# Editing a minibinder against ribosomal protein uS4

The target is small ribosomal subunit protein uS4 from Oleidesulfovibrio alaskensis.

Target sequence: MAKYNDSKCRICRREGGKLFLKGDRCYTDKCAFDRRPYAPGQHGRARKKNSDYAVQLREKQKVRRMYGLLEKQFHSYFVKADMSKGVTGSNLLSILERRLDNVIYRLGFANSRSQARQMVRHGIFTVNGRKATIPSIQVKVGDVIEVREKNRKMPVIAEAQEVIARRGCPSWLEADGPNFRGVVKALPQREDIQFPMSEQLIVELYSK

Starting binder: GDDDDEYSEEELERILRRYGRGEETEREAEILELVDFIVIILQELGVPREIIEIIVSIVEELL

Structure prediction before any mutation:
């Protein structure tokens, strides 16, 4: 499982997008993907070998990376979603959206889900007045999420609040940034998830 | 209560700025994955959040 002896840019070229595997170098003009944005070994060919499996796998990887989860955790959420009543794809997305770390990000208290996750682990937030340190706890309707008073002056939170003012908060959450508070108003609906994704491809991948 | 392992406010701010850029180490992700697997099970069993916090704290001390 070593990362390639090959240039990590071969991975980017295979996926058709930059994955930023070389850190800062991927932001420079030294990135091989920027110079050769086509799959390795396909000289002049427009076609990639995109089986149904490859398309489904790419969609799953995209969504998994967006929420910052490893494969075993992501698969466990799929299993739970599949066993639940309703549409499996919608159930999966609801489970992912209801994670506390994601909610912290959506409320504009963190600049990324990874940052939100670490902030939760360090005890920066309360849920219903109690310190919450587990990023994967599922929020419920009526939950009140707050930044603890001792942490309200952190510059990273102020920066995240400026970003959310432009991006907006999903309608299933009520953000009150000036009071360092958020409320879960409803369970997330599929239309609340604005990122383009085809969750059905993930369901098909795991269903074979 | 608060843990003995809390970073100073300045150190925590510096660490959190790394994660604002989406950077996360593989080890950090693996530790969180184990804890999250336990949490999935406990939530399915209907364990209250307060008890889950205690259980995870104990598990982390054993790691």
């Amino acid at each position: 499982m070593a990362k390639y002896n090959d240039s990590k840019c071969r991975i980017c070229r295979r996926e058709g997008g930059k994955l930023f595997l070389k850190g800062d170098r991927c932001y420079t003009d030294k990135c091989a993907f920027d110079r050769r944005p086509y799959a390795p070994g396909q000289h002049g060919r427009a076609r990639k070998k995109n089986s149904d499996y490859a398309v489904q796998l790419r969609e799953k990887q995209k969504v998994r990376r967006m929420y910052g989860l490893l494969e075993k955790q992501f698969h466990s959420y799929f299993v739970k979603a599949d066993m639940s009543k309703g549409v499996t794809g919608s159930n999966l997305l609801s489970i992912l959206e209801r994670r506390l770390d994601n909610v912290i990000y959506r409320l504009g208290f963190a600049n990324s889900r990874s940052q939100a996750r670490q902030m939760v682990r360090h005890g920066i937030f309360t849920v219903n007045g109690r310190k919450a340190t587990i990023p994967s706890i599922q929020v419920k309707v009526g939950d009140v999420i707050e930044v603890r008073e001792k942490n309200r002056k952190m510059p990273v939170i102020a920066e995240a609040q400026e970003v959310i003012a432009r991006r907006g908060c999903p309608s299933w959450l009520e953000a009150d940034g000036p009071n360092f508070r958020g409320v879960v108003k409803a369970l997330p609906q599929r239309e609340d998830i604005q990122f383009p994704m085809s969750e059905q491809l993930i369901v098909e991948l795991y269903s074979k | 209560g608060d843990d003995d392992d809390e970073y100073s406010e300045e150190e925590l701010e510096r660490i959190l700025r790394r994660y604002g850029r989406g950077e996360e180490t593989e080890r950090e992700a693996e530790i969180l994955e184990l804890v999250d697997f336990i949490v999935i099970i406990l939530q399915e069993l209907g364990v209250p959040r307060e008890i889950i916090e205690i259980i995870v704290s104990i598990v982390e001390e054993l790691l």

All structures here are modelled, and all binding effects are predicted from them rather than measured.

## The rim of the interface

The first variant changes Q to E at position 43, in the binder's second helix, and predicted engagement of the target intensifies. Both side chains lie against target Q138 and hydrogen bond to its backbone, while a contact with target I137 drops out. The contacts do not explain the gain, though a negative charge may suit this basic target. This variant becomes the reference, the best design so far, on which further edits are made.

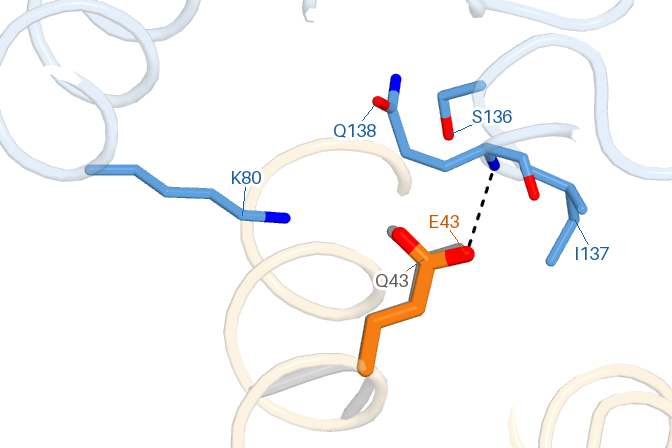
Q to E at position 43 beside target K80, S136, I137 and Q138, with the old side chain gray, the new one orange and target residues blue. Throughout, dashed lines are the polar contacts of just the one model drawn; only those that persist from model to model count as bonds in the text.

With D to M at position 5, predicted binding holds steady. The aspartate, in the binder's opening loop, has no stable partner, whereas methionine reaches target H122 and G123. Contacts from a presumably flexible tail may be worth little, and the edit is not kept.

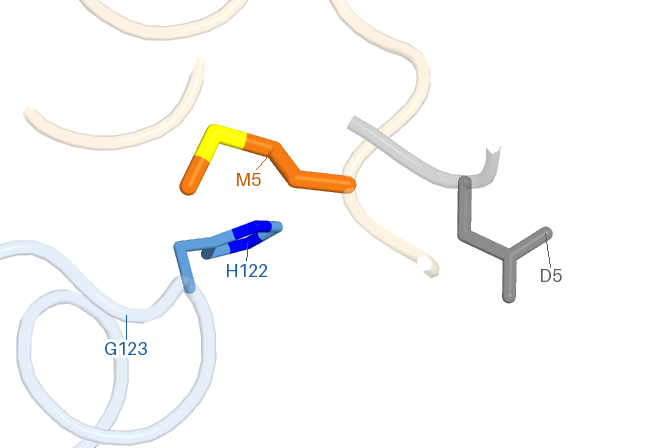
D to M at position 5, with target H122 and G123.

Next comes E to W at position 50, and the prediction is unchanged relative to the reference. This third-helix glutamate forms a salt bridge with target R130. Tryptophan finds no lasting contact, and the binder sits differently on the target, which makes the bridge's own value hard to judge. The reference keeps E50.

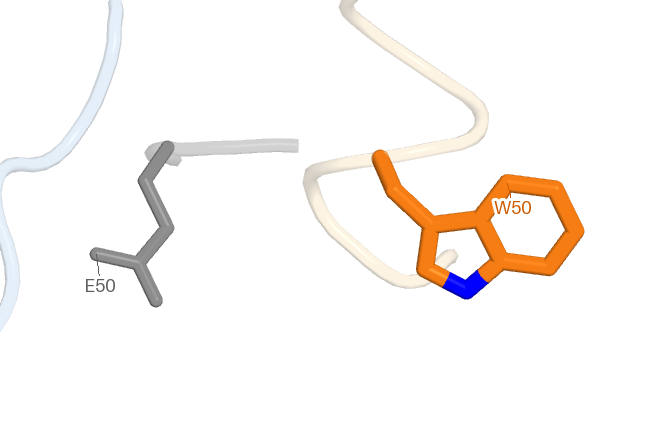
E to W at position 50, with the old binder overlaid on the new pose and no target residue near enough to draw.

## The second helix and its surroundings

The computed binding call for L to Q at position 32 is no change. Leucine rests against target R117 and R121, and glutamine retains only the R117 contact. The site appears to accept a neutral polar side chain, but binder L32 stays.

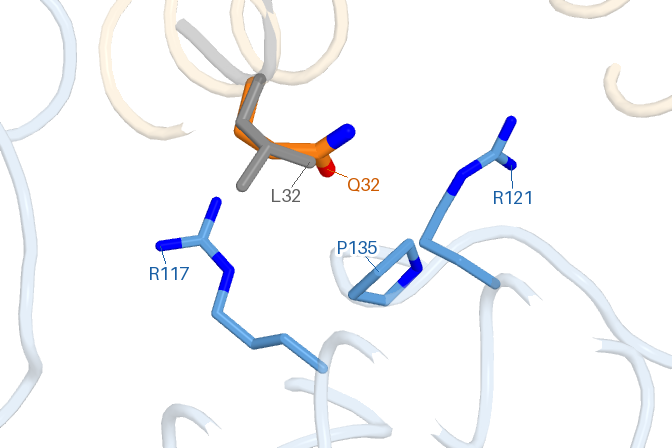
L to Q at position 32, with target R117, R121 and P135.

One variant combines E to N at position 23, E to L at position 30, D to W at position 36 and I to K at position 40. Its predicted engagement wanes sharply, and it cannot be placed reliably on the target. In the reference, binder E23 and E30 only graze the surface, but D36 forms a salt bridge with target R99 and a hydrogen bond with target S136, while binder I40 lies on target S76 and Y77. Disrupting those last two positions is a plausible cause, although no edit is isolated. None is kept.

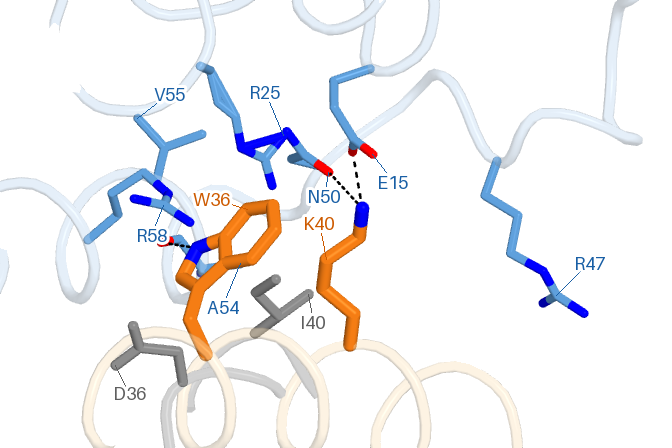
D to W at position 36 and I to K at position 40, with the old binder overlaid on the new pose, near target residues including E15, R25, R47 and R58.

With I to Y at position 40, modelled binding weakens. Tyrosine still touches target S76 but trades Y77 for K80, and binder E33 loses its packing against target K72. The compact isoleucine may fit better in this version of the helix, and it is retained.

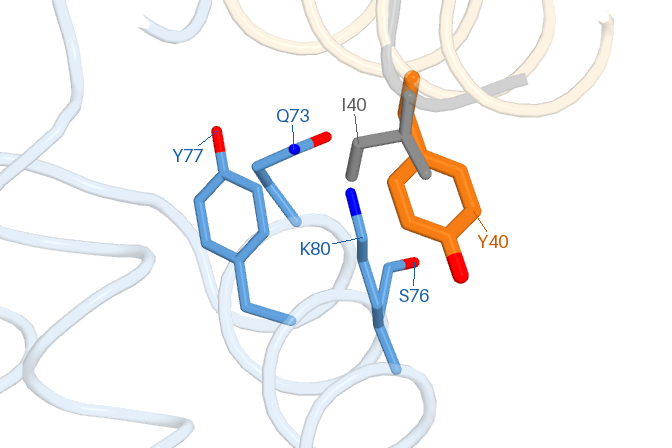
I to Y at position 40, with target Q73, S76, Y77 and K80.

## The flanking helices

The next edits are Y to H at position 19, E to Q at position 23, E to G at position 24 and R to E at position 49. Predicted binding is greatly weakened relative to the reference, and no trustworthy bound arrangement emerges. Before the edits, binder Y19 lies on target Q115 and Q118, binder E23 skims target S114, and binder E24 and R49 pair with target R117 and D143, respectively. Removing both salt bridges could explain the loss, but the blame cannot be divided. The variant is dropped.

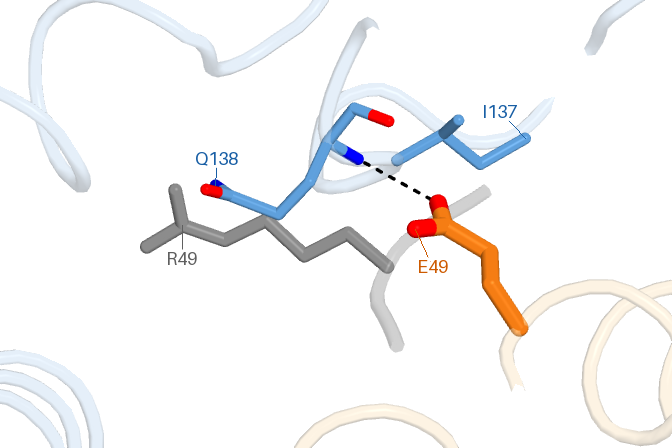
R to E at position 49, with the old binder overlaid on the new pose, beside target I137 and Q138.

For L to Y at position 16, in the first helix, the predicted binding call is no change. Leucine contacts target Q115, Q118, M119 and V156. Tyrosine adds target H122, I124 and M154, including a hydrogen bond to H122. However, binder Y7 and L12 lose their hold on that histidine, so the ring may merely take over its neighbours' work. The reference stands.

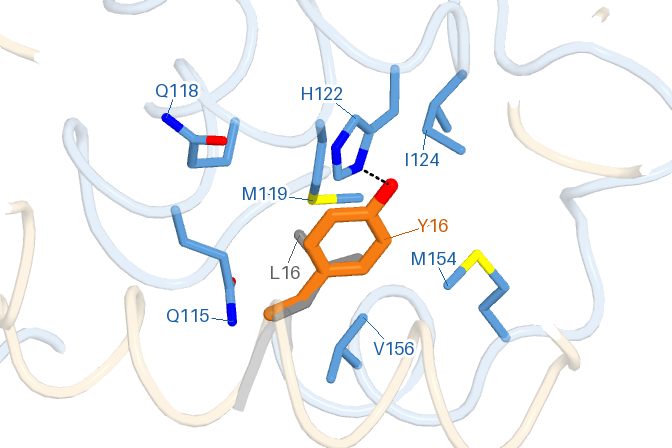
L to Y at position 16, among target Q115, Q118, M119, H122, I124, M154 and V156.

Modelled engagement persists unchanged after E to M at position 13. Methionine preserves the packing on target P155 and V156 and adds M154, but gives up glutamate's hydrogen bond to the V156 backbone. The exchange seems roughly even and is not adopted.

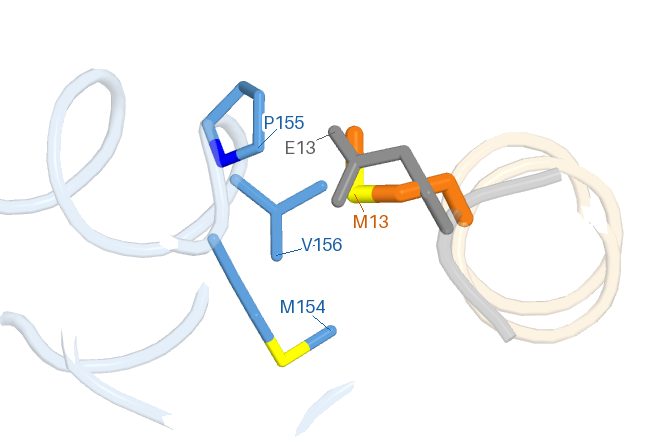
E to M at position 13, with target M154, P155 and V156.

With R to W at position 49, in the third helix, predicted binding weakens. Arginine donates a hydrogen bond to the backbone of target Q138 and pairs with target D143. Tryptophan does neither, although it spreads over target V127, R130, K131, A132 and I137. Broader packing apparently cannot replace well-matched polar interactions here, so binder R49 remains.

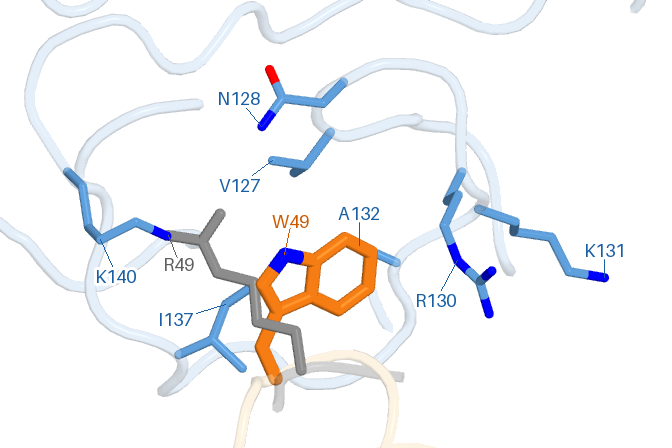
R to W at position 49, with target residues including V127, R130, K131, A132 and I137.

For R to K at position 17, back in the first helix, the prediction is level with the reference. Arginine leans on target V156 and forms a salt bridge with target E159, whereas lysine only brushes the surface. That bridge looks dispensable, perhaps because water competes for exposed charges. The edit is not carried forward.

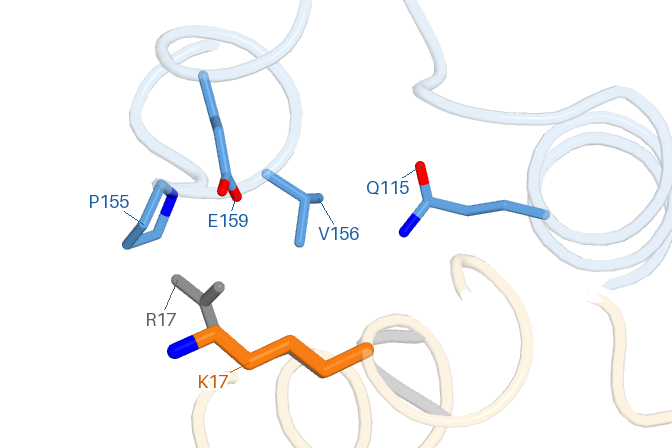
R to K at position 17, with target Q115, P155, V156 and E159.

Another variant joins R to V at position 17, G to Q at position 20, I to V at position 52 and E to S at position 53. The computed binding call is a loss. Binder Q20 gains contacts with target N111, S112 and E159, but the three shortened side chains hardly reach the target. In particular, binder E53's hydrogen bonds to the side chain and backbone of target T133 disappear. These losses may together outweigh the additions, and the set is discarded.

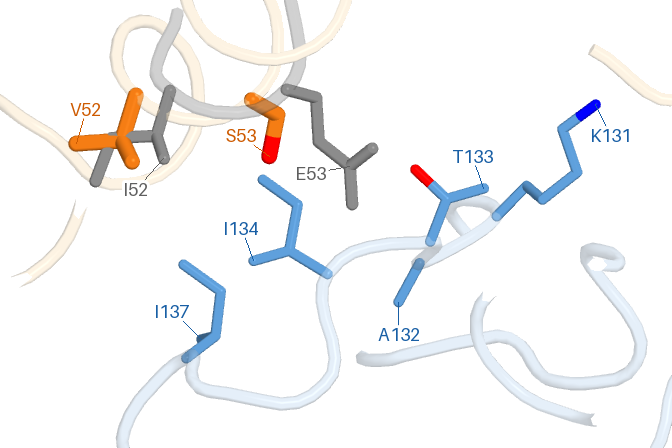
E to S at position 53 and I to V at position 52, with target K131, A132, T133, I134 and I137.

After G to A at position 20, predicted engagement intensifies. Glycine makes only glancing contact with target S112 and Q115, and alanine does little more. Elsewhere, binder L16 gains target M154 and binder E43 gains target I137. Alanine favors helical structure much more than glycine does, so a steadier first helix is a reasonable inference. This variant, carrying A20 and E43, becomes the reference.

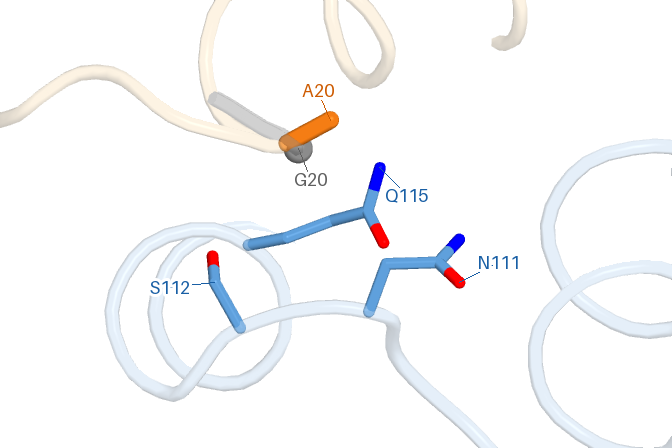
G to A at position 20, with target N111, S112 and Q115.

With L to F at position 16, computed binding holds steady. The ring keeps leucine's partners and adds target Q115, H122, I124 and V156, while binder L12 loses target I124 and M154. As with tyrosine, packing seems to be redistributed among neighbours. The reference is unchanged.

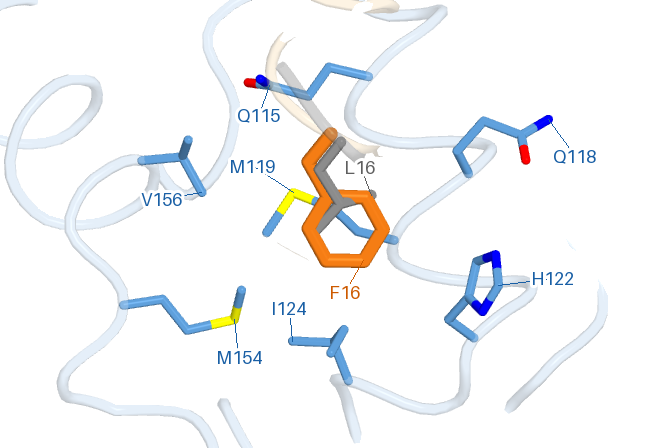
L to F at position 16, among target Q115, Q118, M119, H122, I124, M154 and V156.

## Across the helical face

The next variant carries D to M at position 5, L to F at position 16, A to K at position 29 and F to E at position 37. Predicted binding is improved relative to the reference. Binder M5 has no stable partner, giving up a salt bridge that D5 makes to target K150 in this reference. Binder F16 again broadens its packing, and K29 rests on target L70 as alanine does. Where binder F37 scarcely meets the target, E37 lies against target K72 and hydrogen bonds to target S76.

The edits at positions 5 and 16 each make no difference alone, which points toward position 29, position 37 or a combined effect, without settling which. All four enter the reference.

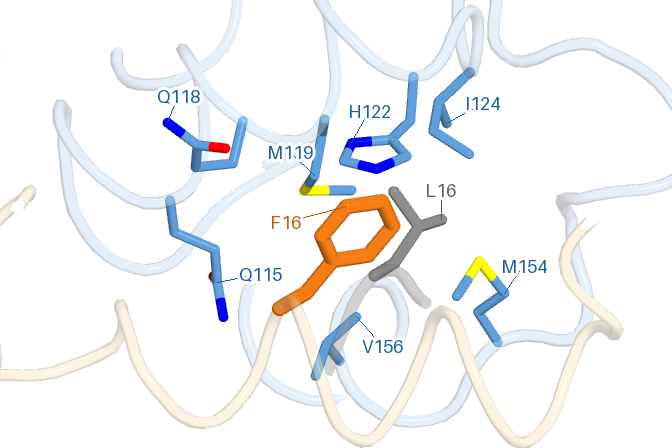
L to F at position 16 in the combined variant, with target residues including Q118, M119, H122, I124, M154 and V156.

On this reference, the predicted binding call for I to Y at position 40 is no change. Tyrosine again leaves target Y77 and contacts target S76 and K80, yet the earlier penalty is absent. Its cost apparently depends on the surrounding binder sequence, in a way these contacts do not reveal. Binder I40 stays.

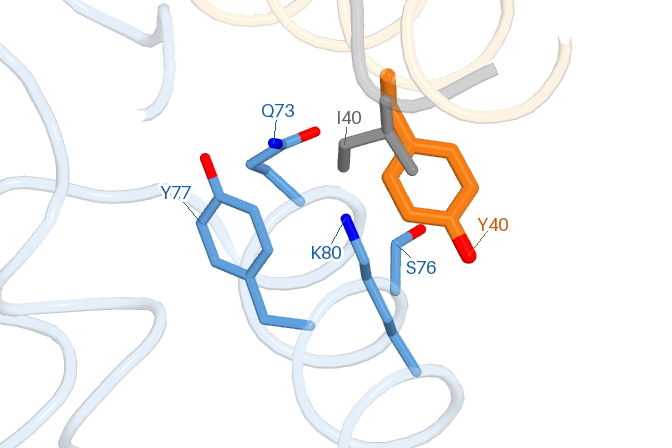
I to Y at position 40, beside target Q73, S76, Y77 and K80.

Predicted engagement persists unchanged with I to M at position 52. Isoleucine touches target I134 and I137, and methionine touches only I137. Another nonpolar side chain of similar size seems adequate for this patch, but the edit is not kept.

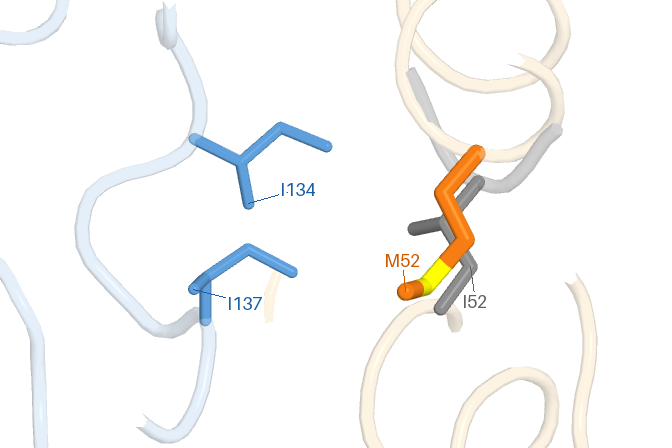
I to M at position 52, with target I134 and I137.

With L to E at position 32, modelled binding weakens. Glutamate gains a salt bridge to target R117 and a hydrogen bond to target Q73, while losing leucine's packing on target R117 and R121. Glutamine also loses R121, without penalty on an earlier reference, so charge is the likelier problem. A carboxylate is costly to strip of water and may be repelled by binder E33 and D36. Leucine is retained.

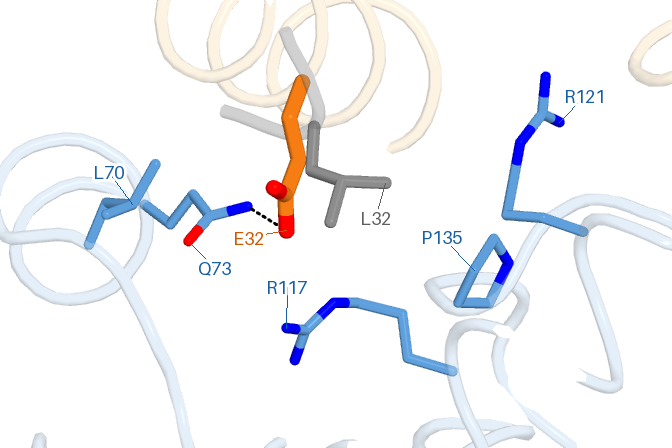
L to E at position 32, with target L70, Q73, R117, R121 and P135.

## The whole interface

The best design overall is: GDDDMEYSEEELERIFRRYARGEETEREKEILELVDEIVIILEELGVPREIIEIIVSIVEELL

It differs from the start by M5, F16, A20, K29, E37 and E43. Its predicted binding is far better, and its interface is modelled with confidence.

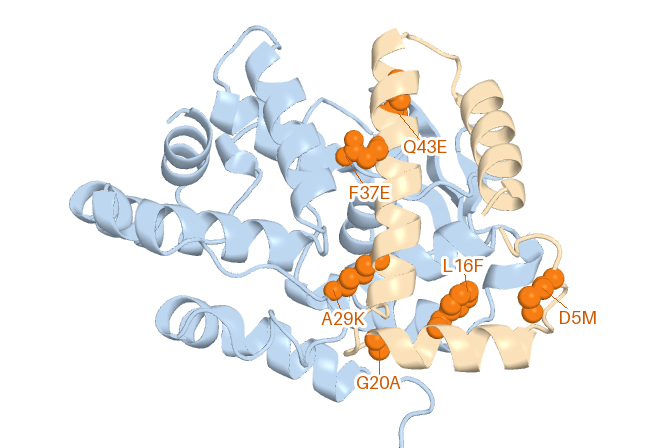
The final complex, with the target pale blue, the binder pale orange and side chains that differ from the start as orange spheres.

The predictions favor a binder that meets this basic surface with well-placed acids. Binder E24 pairs with target R117, binder D36 with target R99, and binder E53 hydrogen bonds to target T133, although these positions are tested only in groups. Glutamate at position 43 helps by itself, and glutamate at 37 belongs to a favorable combination. Position 49 calls for the opposite charge, an arginine reaching target D143 and the Q138 backbone.

Between these polar contacts, the predictions favor an uncharged residue at binder position 32, isoleucine at 40, a medium-sized nonpolar residue at 52 and helix-forming alanine at 20. Position 16 accepts leucine or an aromatic ring against the patch around target M119. They argue against an acid at 32, tryptophan at 49, and removing several polar anchors at once. Extra bulk deserves caution too, since a side chain that touches more of this target often brings no predicted gain.